Scientist: The target is bacterial dTDP-4-dehydrorhamnose 3,5-epimerase: MIEGVILAPLKRISVTKGDIFYALKSSDAVYSGFGEAYFSEIHPKEIKGWKRHKRMTLNIIPVNGAIGFVLYDNRPGSSTYGEFEHIVLSRNNNYQRLTVPPGLWMAFYCASNDTAMLMDIIPEPHDPDEADRLDLSAIKYDFI

The starting nanobody, numbered sequentially along its chain, is: EVQLVESGGGLVQAGGSLRLSCVASGITFGNGISAWYRQPPGNERDWVATINKNHRILADSVKGRFTVSRDNAKNTLYLQMNSLEPEDTATYYCWDLKYNIWGQGTLVTVSS

A model of the two together, with the target as the first chain:
């Protein structure tokens, strides 16, 4: 498991007429303040990435469908330097929050037959200079 | 014609084992991502296992009981299911990311 990555099981509460799916509380240890929350879709066959945040910790929740995440650690001095991690999350049967520390390269793909959706909760508003991007081919990983 | 064809399903008693196969035709499984899903009767399709060259990952509900493998020489994806429980009763589907194609499914029924 890559250093600093956290998977936390999320509560699902059975309620007549529709269940409650918990996401993030200000009392959670991974909470570092609120700047922005946004949804990101991913269509079948598509892969988004690579993206790396320079200073923000991400808290990511699967909202619809199933999503595969691939993380790559090339942080200098990390105990997991050079490692990949592959995680599949879904609301149905693997409902967990994924916490991604700064400095990791992340890609994600649709792991369901219809468009999937995640929510990303970040501690600061979006800043275009705070993230780096690479083409998928720049880091070799066997998606296809 | 491009297709995935699952086989190996059937009726089995609890505690038993089955091996499912998914044969690809018209395409080849390479090193990329393929997966197994299942749909219990009257329920949504659930993720079971994912494989590529580097990783094999399983849903928590089947860890320690199921394994996923792929034989590229036979162009076949496998799901080995051991210690089967009645809750494993479902139609099992294979899937491939590159082509976004699904098989027709194979029914597994686990009796108590």
């Amino acid at each position: 498991m890559i250093e600093g990555v956290i998977l936390a099981p999320l509560k699902r509460i059975s309620v007549t007429k529709g269940d409650i799916f918990y996401a993030l509380k200000s009392s959670d240890a991974v909470y570092s303040g609120f700047g922005e929350a946004y949804f990101s879709e991913i269509h079948p066959k598509e892969i988004k990435g690579w993206k790396r945040h320079k200073r923000m910790t991400l808290n990511i929740i699967p909202v619809n469908g199933a999503i595969g995440f691939v993380l790559y650690d090339n942080r200098p001095g990390s105990s997991t330097y050079g490692e990949f991690e592959h995680i599949v999350l879904s609301r149905n049967n693997n409902y967990q929050r994924l916490t991604v520390p700064p400095g990791l390269w992340m890609a994600f793909y649709c792991a369901s037959n219809d468009t999937a959706m995640l929510m990303d909760i970040i501690p600061e508003p979006h800043d275009p200079d705070e993230a780096d991007r690479l083409d998928l081919s720049a880091i070799k990983y066997d998606f296809i | 014609e491009v297709q995935l064809v699952e086989s190996g399903g059937g009726l089995v008693q609890a505690g038993g084992s089955l091996r499912l196969s998914c044969v690809a035709s018209g395409i080849t499984f390479g090193n990329g991502i393929s997966a197994w899903y299942r749909q219990p009767p009257g329920n949504e399709r659930d993720w079971v296992a994912t494989i590529n060259k580097n990783h094999r990952i399983l849903a928590d509900s089947v860890k320690g009981r199921f394994t996923v493998s792929r034989d590229n020489a036979k162009n076949t994806l496998y799901l080995q299911m051991n210690s089967l429980e009645p809750e494993d009763t479902a139609t099992y589907y294979c899937w491939d990311l590159k082509y976004n194609i699904w098989g027709q499914g194979t029914l597994v029924t686990v009796s108590s």

Colleague: All structures and binding outcomes here come from computation, and none from measurement.

Scientist: What does the binder mutation N54Q in CDR2 do?

Colleague: It improves predicted binding and is carried forward. N54 rests against the target's Y141. Q54 keeps that contact and also reaches the target's D142, hydrogen bonding to its side chain and backbone. The extra methylene probably brings the amide within reach of these partners.

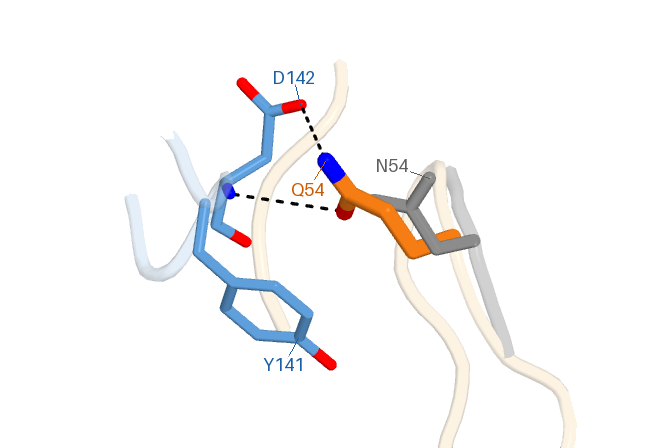
N54Q beside target Y141 and D142, with the old side chain gray, the new one orange and target residues blue. Each close-up shows one of several predicted models, with close polar atoms joined by dashes; the text follows the consensus of the predictions, so the two can differ.

Scientist: With Q54 in place, what about K98E in CDR3?

Colleague: That variant ranks far lower, so K98 stays. Either side chain touches the target's I144, but the binder's neighboring L97 loses its own contact with I144. Glutamate may also be unwelcome near the target's acidic D142, though that is an inference from the charges.

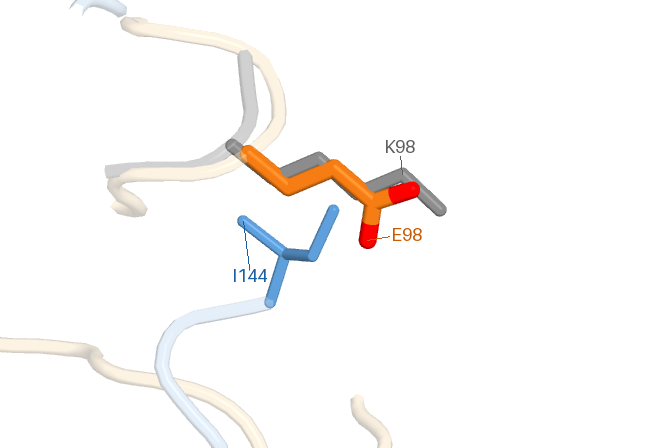
K98E shown with target I144.

Scientist: How does N52L in CDR2 fare?

Colleague: It is predicted to be very damaging and is dropped. N52 lies against the target's Y141 and hydrogen bonds to both that residue and the backbone of D142. Leucine is similar in size, but its side chain cannot form those bonds, which is the likely problem. The variant has no reliable modelled placement, so its contacts are unknown.

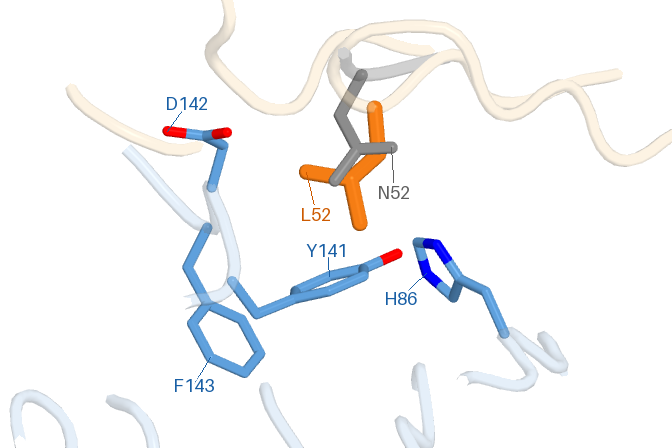
N52L laid onto the earlier design's pose, with target H86, Y141, D142 and F143.

Scientist: And I33L in CDR1?

Colleague: It scores far below the best design so far, and I33 remains. Both isomers contact the target's H86, Y109 and F143 and make a backbone-to-backbone hydrogen bond with F143. The losses are elsewhere: binder E44, I57 and W95 stop packing against target N92, I87 and A111, respectively. Moving the side chain's branch point may shift how the whole nanobody sits.

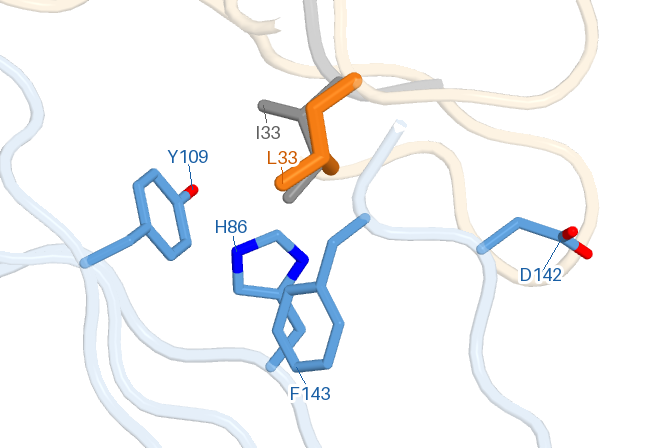
I33L among target H86, Y109, D142 and F143.

Scientist: What happens with L97V in CDR3?

Colleague: Predicted binding is greatly reduced, so the mutation is discarded. L97 nestles against the target's Y109 and I144, whereas the valine variant cannot be placed with confidence. A shorter side chain plausibly fails to reach across this hydrophobic patch.

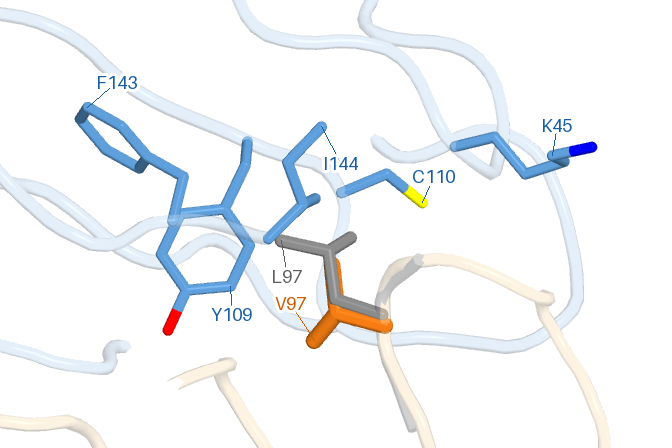
L97V laid onto the earlier design's pose, near target Y109, F143 and I144.

Scientist: And L97F at the same position?

Colleague: It ranks higher and joins Q54 in the best design so far. F97 retains the contacts with target Y109 and I144 and adds K45, I47 and F143. Elsewhere, binder N100 gains contact with target P44, while binder W95 gives up Y109. The broad aromatic ring seems to fill the patch more fully than leucine does.

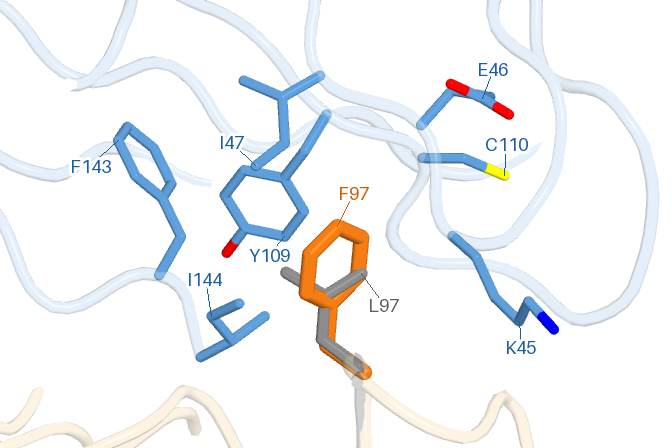
L97F with target K45, I47, Y109, F143 and I144.

Scientist: On that background, what does Q54D do?

Colleague: It is inferior by the score, so Q54 is kept. Glutamine touches the target's Y141 and D142 and hydrogen bonds to D142, while aspartate makes no consistent contact with the target. Binder H55 also loses target E85. Aspartate is shorter and lacks the amide donor, and its charge may be repelled by D142.

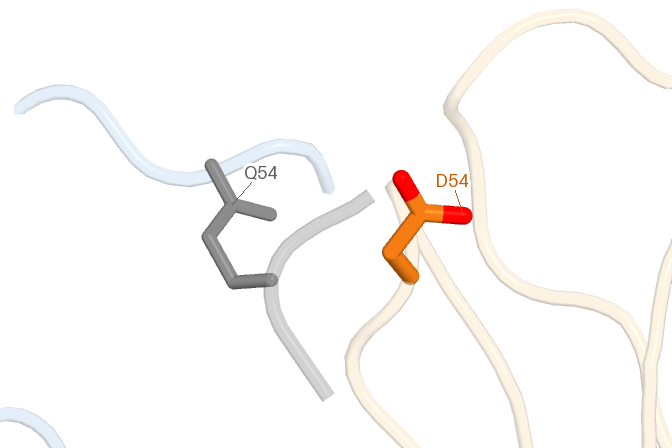
Q54D with the old binder laid onto the new pose, and no target residue close enough to draw.

Scientist: What about N31K in CDR1?

Colleague: Predicted binding is essentially unchanged, and N31 stays. Both residues lie against the target's D142. Lysine offers an opposite charge, yet no salt bridge appears in the model, so being next to an acid does not guarantee a gain.

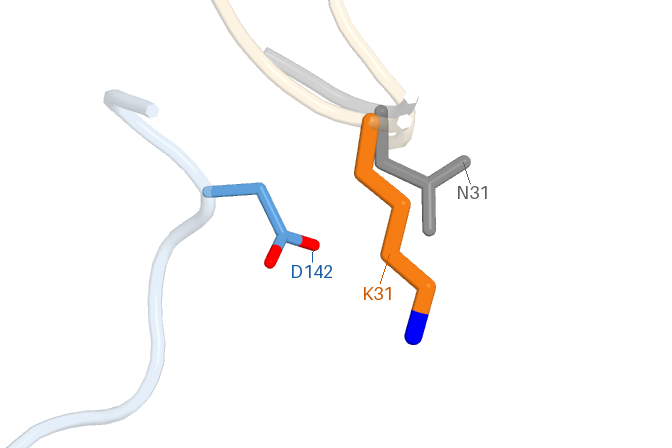
N31K next to target D142.

Scientist: How does I57L in CDR2 compare?

Colleague: It ranks about level with the best design so far and is not adopted. I57 touches the target's H86 and I87, while L57 keeps only H86. That suggests the I87 contact contributes little on its own.

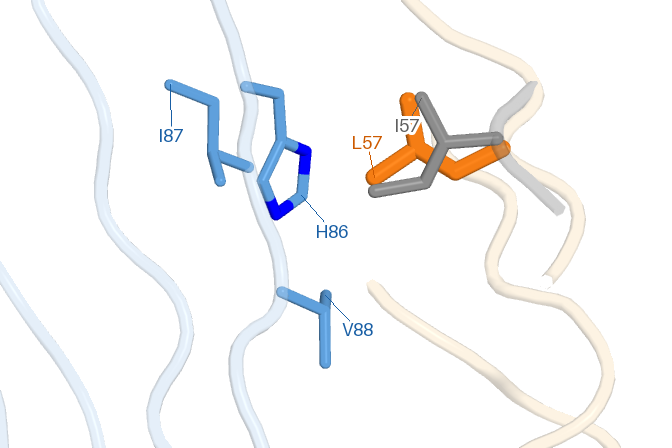
I57L alongside target H86, I87 and V88.

Scientist: What does F97N do in CDR3?

Colleague: The variant ranks much lower, leaving F97 in place. Phenylalanine contacts the target's K45, I47, Y109, F143 and I144, while asparagine yields no trustworthy arrangement of the complex. A small polar amide is probably a poor substitute against so many nonpolar groups.

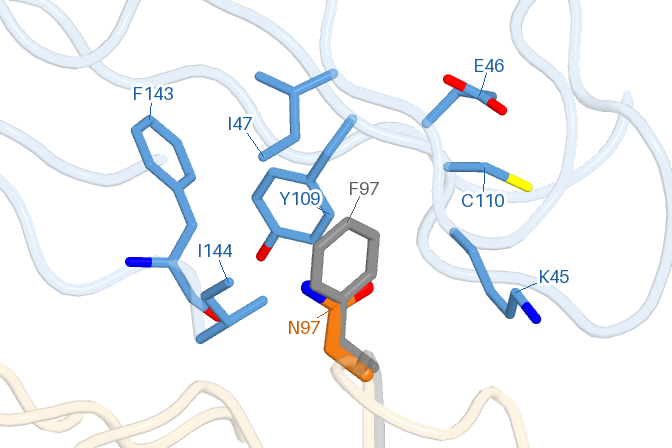
F97N laid onto the earlier design's pose, with target K45, I47, Y109, F143 and I144.

Scientist: And Q54Y in CDR2?

Colleague: Predicted binding is reduced, so glutamine stays. Tyrosine still leans on the target's Y141 and D142, but the hydrogen bond to D142 is gone. Asparagine, aspartate and tyrosine all lack that bond here and all score below glutamine, which suggests that a well-placed donor matters more than bulk.

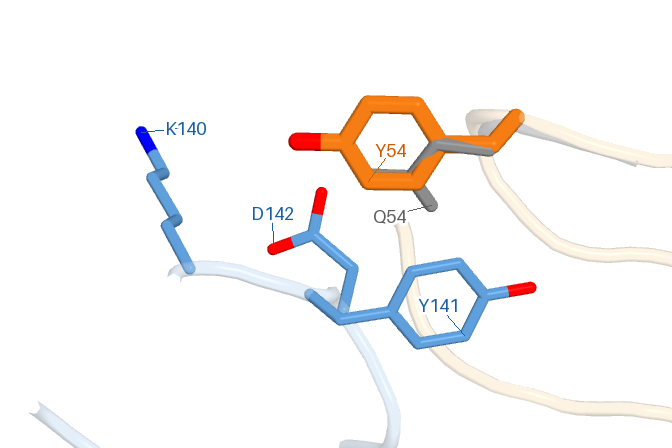
Q54Y beside target K140, Y141 and D142.

Scientist: How does F97I fare?

Colleague: It is far inferior by the score and is set aside. The ring that spans the patch around target I47, Y109 and F143 is removed, and the prediction is too uncertain to show what isoleucine touches. Taken with valine, this implies that hydrophobicity alone is insufficient. Reach and shape probably count too, and branching next to the backbone may fit badly here.

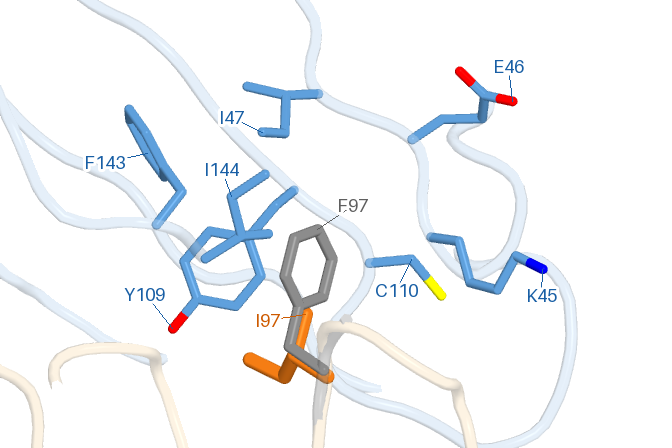
F97I laid onto the earlier design's pose, among target K45, I47, Y109, F143 and I144.

Scientist: What about I33V in CDR1?

Colleague: It is predicted to be tolerated, with no clear gain, so I33 is retained. Valine loses the target's H86 but keeps Y109, F143 and the backbone hydrogen bond to F143. Isoleucine and valine both branch at the beta carbon, unlike leucine, so this position appears to favor that shape.

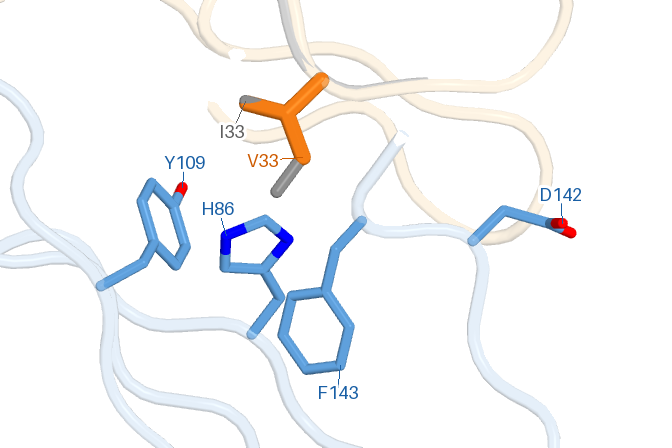
I33V with target H86, Y109, D142 and F143.

Scientist: And N31D in the same loop?

Colleague: It scores about the same and is not carried forward. Aspartate touches the target's D142 as asparagine does, now bringing like charges close together. Since neither lysine nor aspartate makes much difference, this position seems insensitive to charge.

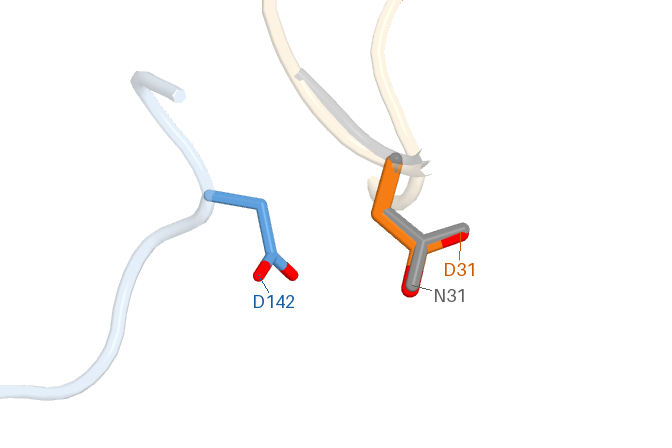
N31D next to target D142.

Scientist: What does A59G in CDR2 do?

Colleague: Predicted binding is about unchanged, and A59 remains. Alanine only grazes the target's N93, and glycine has no lasting contact, so the methyl group apparently adds little.

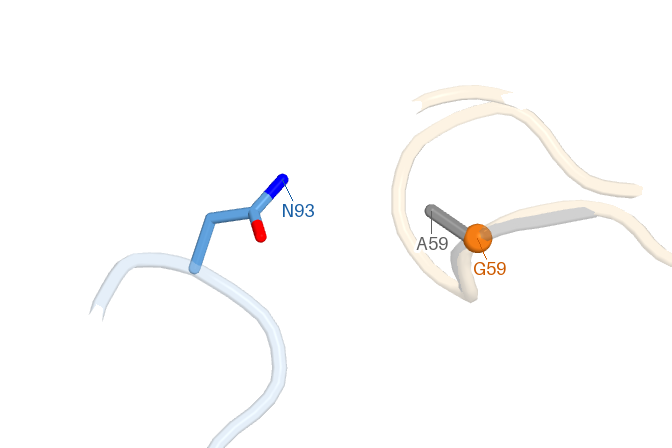
A59G shown with target N93.

Scientist: Which design is best overall?

Colleague: The one carrying N54Q and L97F, which ranks far higher than the start and has a confidently predicted interface: EVQLVESGGGLVQAGGSLRLSCVASGITFGNGISAWYRQPPGNERDWVATINKQHRILADSVKGRFTVSRDNAKNTLYLQMNSLEPEDTATYYCWDFKYNIWGQGTLVTVSS

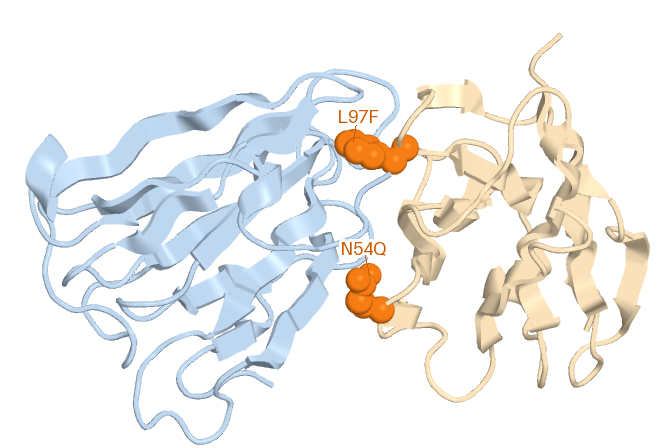
The whole final complex, with the target pale blue, the binder pale orange and the side chains that differ from the start as orange spheres.

Scientist: So what does this target want from a binder?

Colleague: The predictions favor a binder that engages the target's Y141 to I144 stretch with both packing and hydrogen bonds. At binder position 97 they favor phenylalanine, whose ring covers target K45, I47, Y109, F143 and I144. In CDR2 they favor amides of suitable length: N52 bonding to target Y141 and the D142 backbone, and Q54 reaching the D142 side chain. Binder position 33 suits a beta-branched isoleucine or valine against target Y109 and F143, and at 98 lysine is preferred to glutamate.

Binder H55 and framework residues such as Y37, E44, W47 and W102 also contact the target in the model, but no variant probes their preferences. Positions 31, 57 and 59 tolerate the substitutions tried. The predictions argue against valine, isoleucine or asparagine at 97, leucine at 33 or 52, glutamate at 98, and replacements at 54 that give up the hydrogen bond to target D142.